The target is a bacterial hemerythrin-like metal-binding protein.

Target sequence: MPAVQWSDDLSSGFKEIDDQHKELINRVNKLLDACNSGKGRQEIGETLNFLSDYVVEHFNSEEKYMKQYNYPGLNEQIEQHKYFVNYVGDLKKDFEQNGPSISLTMKLSKNLVDWLVNHIMKVDKKAGAFLKEKAR

Starting minibinder sequence: MSEELRTAIAEEATSLSLYEMYLRVLEYYEREADELGASREERREVRRAIRDAKRSVRRSKRELRRLIREARRQ

A model of the two together, with the target as the first chain:
């Protein structure tokens, strides 16, 4: 199955953020490929462990640059970040209590896809344009 | 082609690929529901998710075609 590819046209203008987005894309490809070949149960735990650490690091990095350059959308970003952190925590708790399931795999897969589409495309587009202008 | 248009095309192509991969996962679950031991509720969830994913794919395809047409005019 063709993997989702990083394109330089998706760049935020910040290498740290771009590297983190590339890593997230790689993990989504790995999860979805595993699911499509019947190995999703084996991959869910690793994906949730990755996300638990990744979302904290990634959001701290984004908020750091947004604070540094006085991005006016910072508070909205913090609320979206809190929402996603809590959601990942809920999925991890569900996994630890009940193990992998079709429902859990679907929820994780859909939310990762939605997050990439909505966060990278919408959030990074608007914030990235502002930050690139200020950082130059 | 403007930088904004090139970026929009890349974003929509990425969105389309993501929803297509997700749709293939859902179709796998629909085909293998018995082998995977899917509950009645999980089967309904899968069918609903397939309908939603197909709508997302169609929307992304339509938007991508629109953006490509706009790029050809530039």
């Amino acid at each position: 199955m063709p993997a989702v590819q990083w394109s330089d046209d998706l760049s935020s203008g910040f290498k740290e953020i771009d590297d983190q987005h590339k890593e997230l894309i790689n993990r989504v490809n790995k999860l979805l490929d595993a699911c499509n070949s019947g190995k999703g149960r084996q991959e869910i735990g690793e994906t949730l462990n990755f996300l638990s650490d990744y979302v904290v690091e990634h959001f701290n990095s984004e908020e750091k640059y947004m604070k540094q350059y006085n991005y006016p959308g910072l508070n909205e970003q913090i609320e979206q970040h809190k929402y996603f952190v809590n959601y990942v925590g809920d999925l991890k708790k569900d996994f630890e209590q009940n193990g992998p399931s079709i429902s859990l795999t679907m929820k994780l897969s859909k939310n990762l896809v939605d997050w990439l589409v909505n966060h990278i495309m919408k959030v990074d587009k608007k914030a990235g344009a502002f930050l690139k202008e200020k950082a130059r | 082609m403007s930088e904004e248009l090139r970026t929009a095309i890349a974003e929509e192509a990425t969105s389309l690929s993501l929803y297509e991969m997700y749709l293939r996962v859902l179709e796998y679950y629909e085909r293998e529901a018995d082998e995977l031991g899917a509950s009645r509720e999980e089967r309904r969830e899968v069918r609903r998710a397939i309908r939603d994913a197909k709508r997302s794919v169609r929307r992304s395809k339509r938007e991508l075609r629109r953006l490509i047409r706009e790029a050809r005019r530039q």

All structures and outcomes here come from computational prediction, and none has been tested in the laboratory.

## Design 1: binder positions 6 and 45

With Arg6 to His in the first helix and Glu45 to Gln in the second, the modelled interface deteriorates. Arg6 packs against the target's Asp9 and forms a salt bridge with it, whereas histidine makes only a hydrogen bond. Gln45 keeps glutamate's hydrogen bond to target Ser103. Both substitutions remove a charge, and either could be responsible. The starting design remains the baseline.

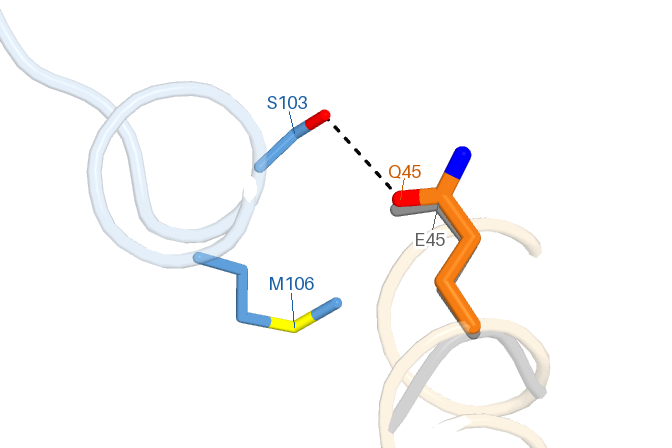
Glu45 to Gln beside target Ser103 and Met106, with the old side chain gray, the new one orange and target residues blue. Only one of the repeated predictions is pictured each time, with dashes for its possible hydrogen bonds; a bond that most other predictions lack is treated as absent in the text.

## Design 2: binder positions 6 and 14

Arg6 to Phe with Thr14 to Asp is predicted to be very harmful. Phenylalanine cannot pair with a carboxylate and only grazes target Asp9. Asp14, further along the first helix, still rests on target Met121, but a charge probably suits that greasy neighbour poorly. Binder Ala10, Arg24 and Val25 also lose packing, suggesting a disturbance along the helix.

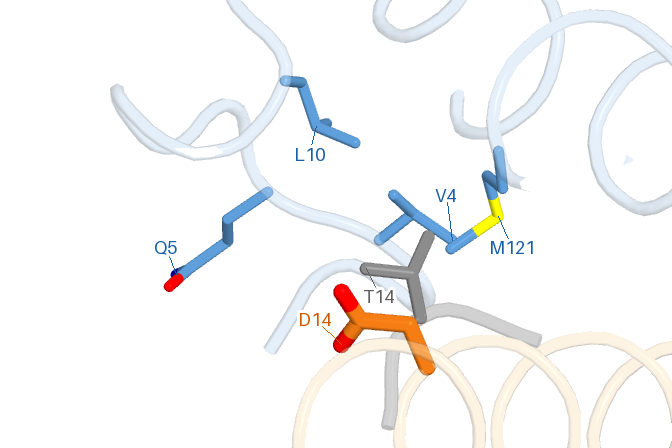
Thr14 to Asp near target Val4, Gln5, Leu10 and Met121.

## Design 3: binder positions 42 and 45

When Glu42 to Tyr is combined with Glu45 to His, the modelled interface deteriorates sharply. In the baseline, both glutamates reach from the second helix to hydrogen-bond with target Ser103, Glu42 through that residue's backbone. The variant has no reliable placement on the target, so its contacts cannot be read. Plausibly, the rings cannot reproduce this polar anchor.

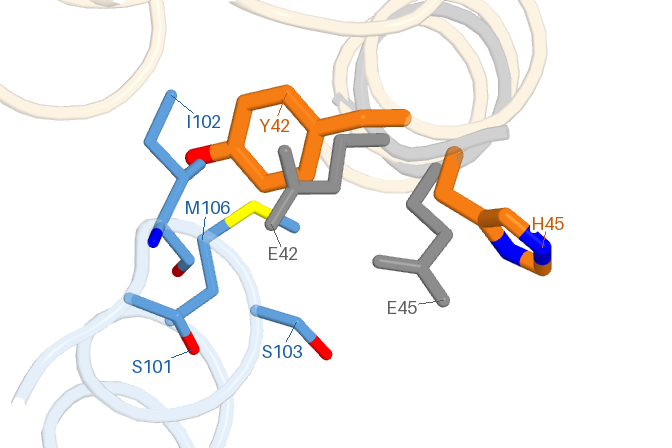
Glu42 to Tyr and Glu45 to His, laid onto the baseline pose beside target Ser101, Ile102, Ser103 and Met106.

## Design 4: binder positions 6 and 11

Arg6 to His and Glu11 to Met together are predicted to be harmless, though they bring no gain and are not kept. His6 hardly reaches target Asp9, while Met11 retains the packing on target Met121 and adds Lys125. Either this packing offsets the lost salt bridge, or the bridge matters little and Gln45 was the larger problem in design 1.

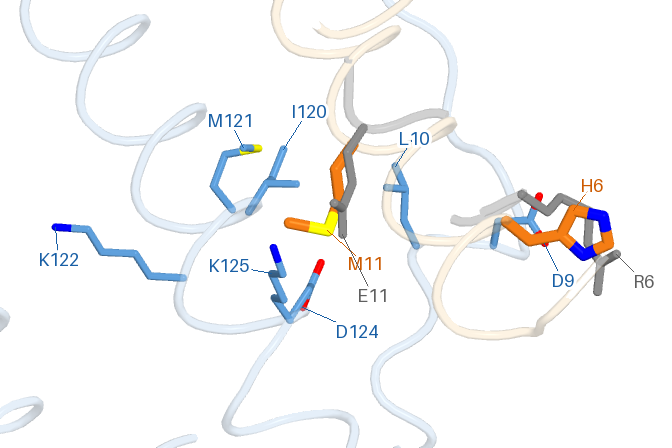
Glu11 to Met and Arg6 to His, with target Asp9, Leu10, Met121, Lys122 and Lys125.

## Design 5: binder positions 11, 19 and 24

Glu11 to Asp, Tyr19 to Glu and Arg24 to Glu leave the modelled interface about as good as before, and the baseline stays. All lie in the first helix. Asp11 moves from target Met121 to Lys122. Glu19 gives up tyrosine's packing on target Val113 and Val117 and its hydrogen bond to Asp114. Glu24 leaves target Met1 to hydrogen-bond with Asn36. New contacts, including those from binder Ser17 to target Ala3 and binder Tyr29 to target Thr105, may balance the losses.

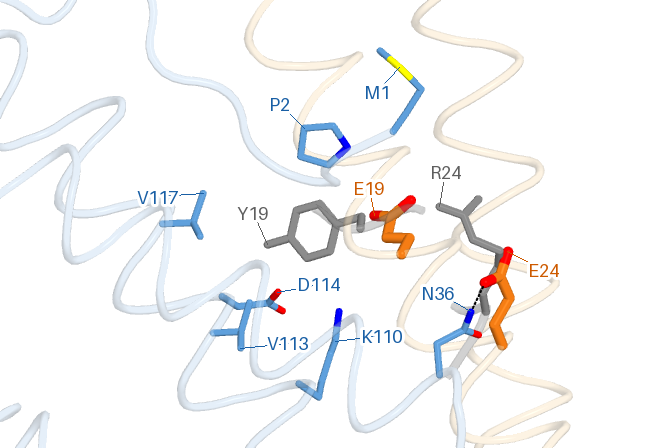
Tyr19 to Glu and Arg24 to Glu among target Met1, Asn36, Lys110, Val113, Asp114 and Val117.

## Design 6: binder positions 18, 24 and 28

The combination of Leu18 to Arg, Arg24 to Lys and Tyr28 to Arg is predicted to be harmful. Leu18, midway along the first helix, sits in a hydrophobic patch formed by target Val4, Val113, Leu116 and Val117. Arginine gains a salt bridge to Asp114 but abandons Val113 and Leu116, probably a poor exchange. Lys24 loses target Met1, while Arg28 adds a hydrogen bond to the backbone of target Asn36.

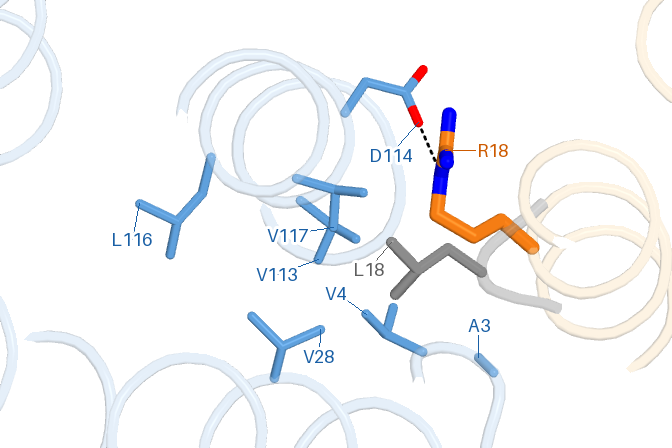
Leu18 to Arg amid target Val4, Val113, Asp114, Leu116 and Val117.

## Design 7: binder positions 18 and 45

Pairing Leu18 to Tyr with Glu45 to Thr makes the modelled interface deteriorate severely. No dependable pose emerges, so explanations must come from the baseline. Tyrosine may be too bulky for leucine's hydrophobic patch, and threonine may be too short to reach target Ser103.

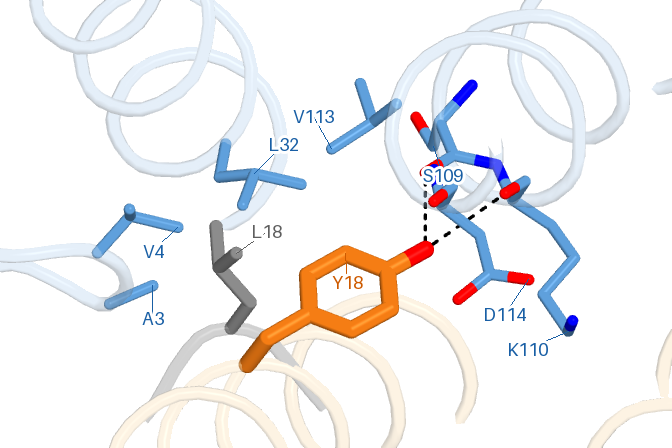
Leu18 to Tyr with target Val4, Leu32, Ser109, Lys110, Val113 and Asp114.

## Design 8: binder positions 22, 28 and 42

Tyr22 to Asn, Tyr28 to His and Glu42 to Ile are predicted to be strongly harmful as a set. Tyr22 lies against target Ser109 and Lys110; the smaller asparagine hydrogen-bonds to Ser109 and touches Val113 but leaves Lys110. His28 only brushes target Asn36 and Gly38, where tyrosine packed. Isoleucine's side chain cannot hydrogen-bond to target Ser103 and finds no lasting contact. Binder Tyr19 also loses its bond to target Asp114, so the damage may be cumulative.

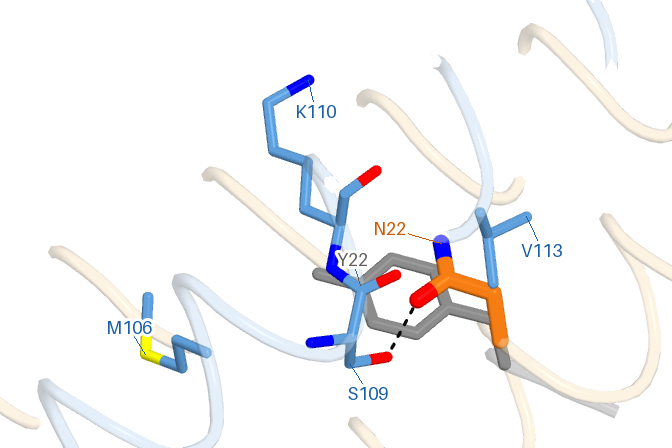
Tyr22 to Asn beside target Met106, Ser109, Lys110 and Val113.

## Design 9: binder positions 6, 11 and 42

After Arg6 to Lys, Glu11 to Asp and Glu42 to Thr, the modelled interface deteriorates greatly. The pose is too uncertain to show what replaces the contacts with target Asp9, Met121 and Ser103. Asp11 was tolerated in design 5, whereas each design lacking Glu42 has fared very poorly. That casts suspicion on Thr42 without isolating it.

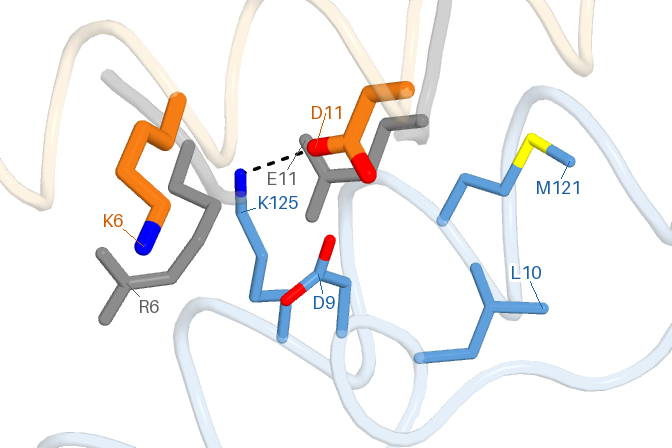
Glu11 to Asp and Arg6 to Lys near target Asp9, Leu10, Met121 and Lys125.

## Design 10: binder positions 6 and 29

Arg6 to Lys alongside Tyr29 to Glu is predicted to be harmful. Lys6 keeps the positive charge but scarcely meets target Asp9. Tyr29, late in the first helix, covers target Ile102, Thr105 and Met106. Glutamate loses Met106 and forms a salt bridge with target Arg41. Binder Glu42 and Glu45 also let go of target Ser103, so the ring may help position the neighbouring helix.

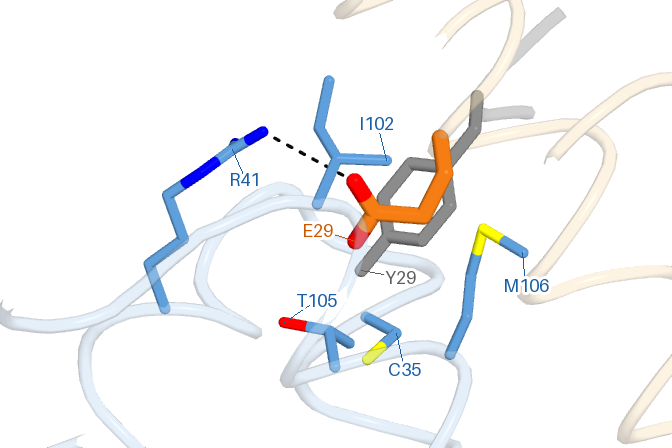
Tyr29 to Glu among target Cys35, Arg41, Ile102, Thr105 and Met106.

## Design 11: binder positions 36 and 38

The modelled interface responds to Leu36 to Ala and Ala38 to Asn by deteriorating. Leu36, at the end of the first helix, packs on target Ile102, which alanine is too short to hold. Asn38, in the adjoining loop, skims Ile102 just as Ala38 did. Binder Glu42 loses its bond to the target Ser103 backbone, and new polar contacts with target Asp9 and Lys122 apparently do not compensate.

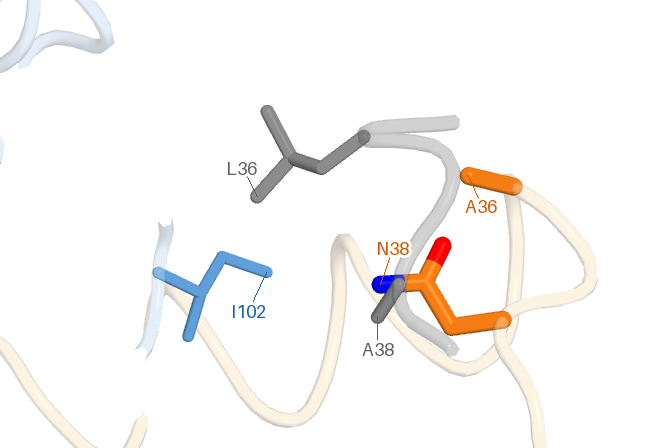
Leu36 to Ala and Ala38 to Asn beside target Ile102, with the old binder laid onto the new pose.

## Design 12: binder positions 10 and 15

Introducing Ala10 to Gly and Ser15 to Pro is predicted to be harmful. Glycine lacks the methyl group that rested on target Asp9, while proline still packs on target Val117 as serine did. Both residues tend to destabilize helices, which may explain why binder Arg6 and Arg24 also lose their packing on target Asp9 and Met1.

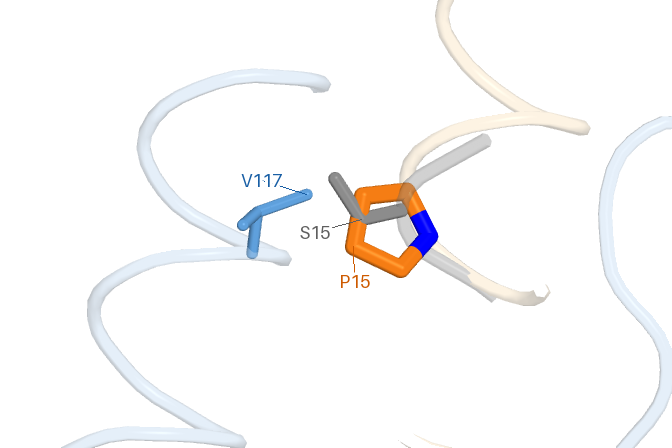
Ser15 to Pro next to target Val117.

## Design 13: binder positions 7 and 21

With Thr7 to Ser and Met21 to Arg, both in the first helix, the modelled interface improves. Thr7 made only glancing contact with target Asp9, whereas serine hydrogen-bonds to its backbone. Arg21 preserves methionine's packing on target Met1 and Leu32, and adds a salt bridge to Asp33 and hydrogen bonds to the backbone of Met1 and Pro2. A long aliphatic stem with a charged tip seems well matched to this mixed surface. Both substitutions enter the new baseline.

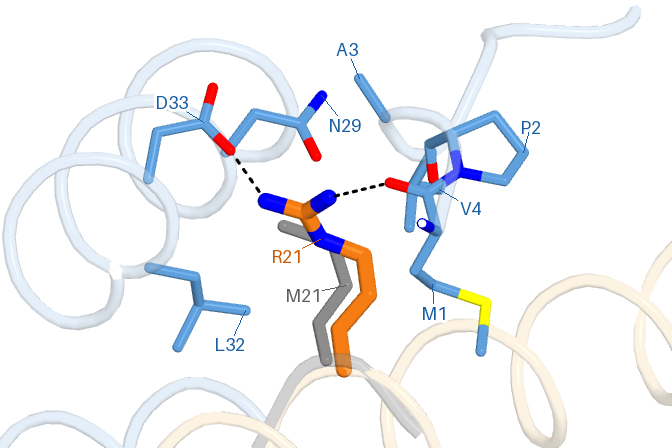
Met21 to Arg with target Met1, Pro2, Asn29, Leu32 and Asp33.

## Design 14: binder positions 38 and 60

Ala38 to Val together with Ser60 to Tyr is predicted to be helpful. In the loop, valine packs on target Ile102, which alanine hardly reached. In the second helix, Ser60 had no stable partner, but tyrosine extends to target Val117. Each covers more hydrophobic surface, so either or both may contribute. This design becomes the baseline.

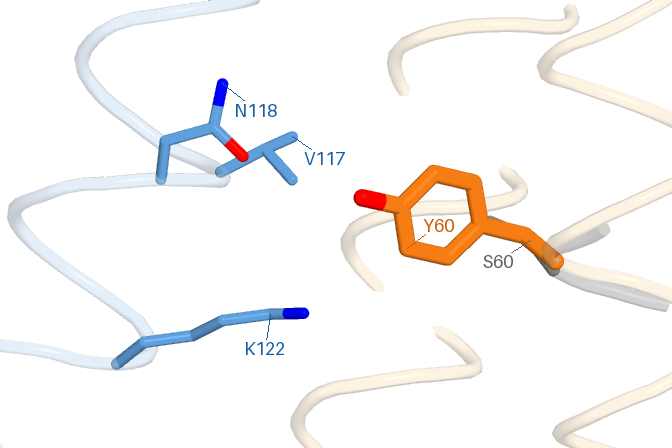
Ser60 to Tyr near target Val117, Asn118 and Lys122.

## Design 15: binder positions 21 and 38

Arg21 to Met and Val38 to Ala restore two starting residues, and the modelled interface deteriorates. Met21 still packs on target Met1 and Leu32, but lacks the salt bridge to Asp33 and the hydrogen bond to Asn29 that arginine makes in the baseline. Ala38 recedes from target Ile102, as does binder Glu42. Ser7 and Tyr60 are unchanged, so at least one of Arg21 and Val38 appears to contribute, and both stay.

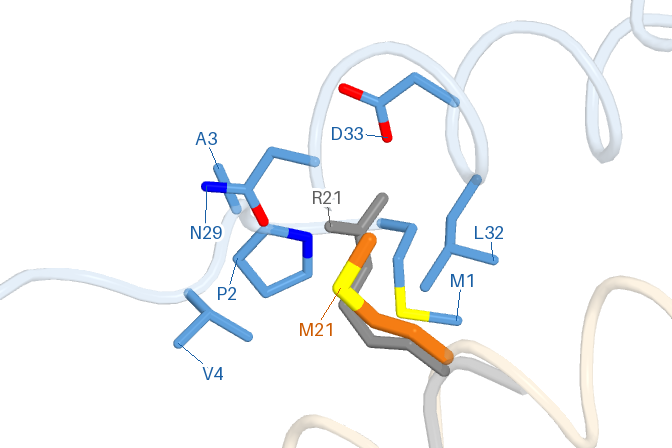
Arg21 to Met with target Met1, Pro2, Asn29, Leu32 and Asp33.

## Design 16: binder positions 17, 38 and 46

Under Ser17 to Gln, Val38 to Met and Val46 to Ala, the modelled interface improves. The direct contacts explain little: Gln17 remains at the fringe of target Val4, Met38 keeps Ile102, and Ala46 keeps Met106. Nearby, binder Tyr29 gains a hydrogen bond to target Thr105, while binder Leu36 and Glu45 gain packing on target Ile102 and Ser103, respectively. This end of the binder may be settling more snugly. All three substitutions join the baseline.

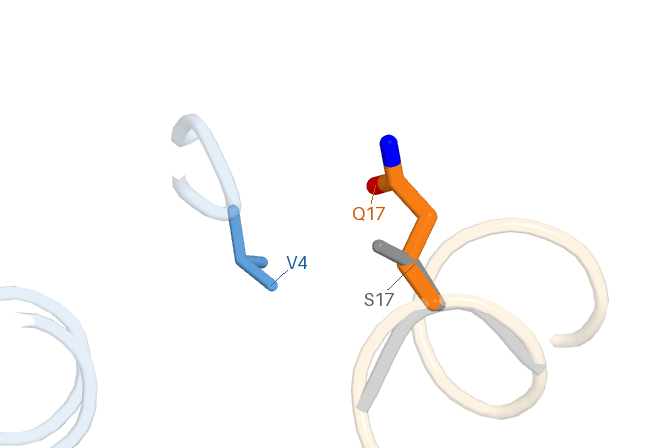
Ser17 to Gln next to target Val4.

## Design 17: binder positions 10, 18 and 36

Ala10 to Lys, Leu18 to Val and Leu36 to Arg are together predicted to be very harmful. Lys10 keeps target Asp9 and adds target Ser7. Val18 touches the same hydrophobic patch as leucine, though it may fill it less well and is less suited to a helix. Arg36 loses leucine's packing on target Ile102 and its backbone hydrogen bond to target Arg41, whose positive charge may repel it. Binder Tyr29 and Glu42 lose hydrogen bonds nearby. The baseline stands.

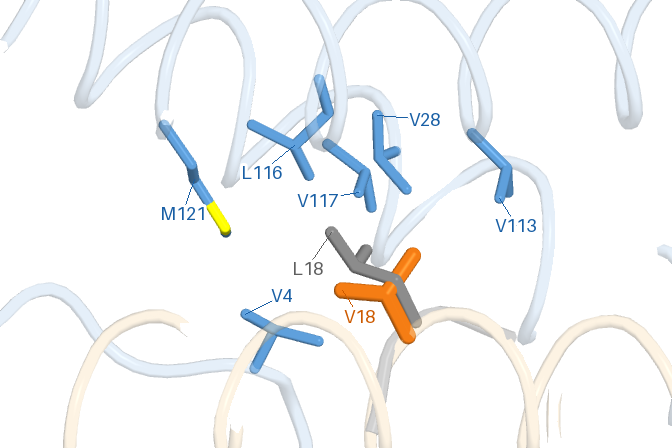
Leu18 to Val amid target Val4, Val28, Val113, Leu116, Val117 and Met121.

## What the predictions favor

The best overall is design 16, which carries Thr7 to Ser, Ser17 to Gln, Met21 to Arg, Ala38 to Met, Val46 to Ala and Ser60 to Tyr. Its interface is confidently modelled and predicted to be far better than the starting one.

Final sequence: MSEELRSAIAEEATSLQLYERYLRVLEYYEREADELGMSREERREARRAIRDAKRSVRRYKRELRRLIREARRQ

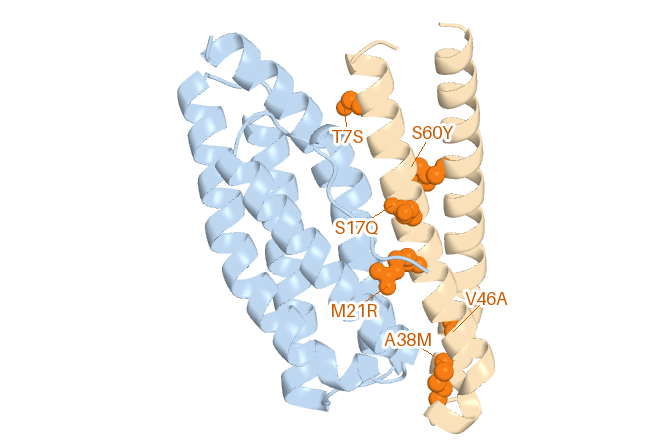
The final complex, with the target pale blue, the binder pale orange and side chains that differ from the start as orange spheres.

No substitution was tested alone, so these preferences are inferences. The predictions favor a first helix with leucine at binder position 18, filling the patch of target Val4, Val113, Leu116 and Val117, and with tyrosines at 22, 28 and 29 providing broad packing. Binder position 21 suits arginine, which both covers target Leu32 and pairs with Asp33. Ser7 can bond to the target's Asp9 backbone, and Tyr60 adds cover over target Val117.

Around the binder's loop, the predictions favor hydrophobic side chains at 36 and 38 against target Ile102, and glutamates at 42 and 45 bonding to target Ser103. Alanine suffices at 46. Binder positions 11, 19 and 24 appear more forgiving, and Arg6 ends up packing on target Asp9 without its original salt bridge.

The predictions disfavor replacing the binder's Leu18, Leu36, Glu42 or Glu45, putting glycine and proline into the first helix, and giving up the packing of Leu18 or Tyr29 for a salt bridge. A new charge looks most useful where the side chain also preserves the hydrophobic contact beneath it.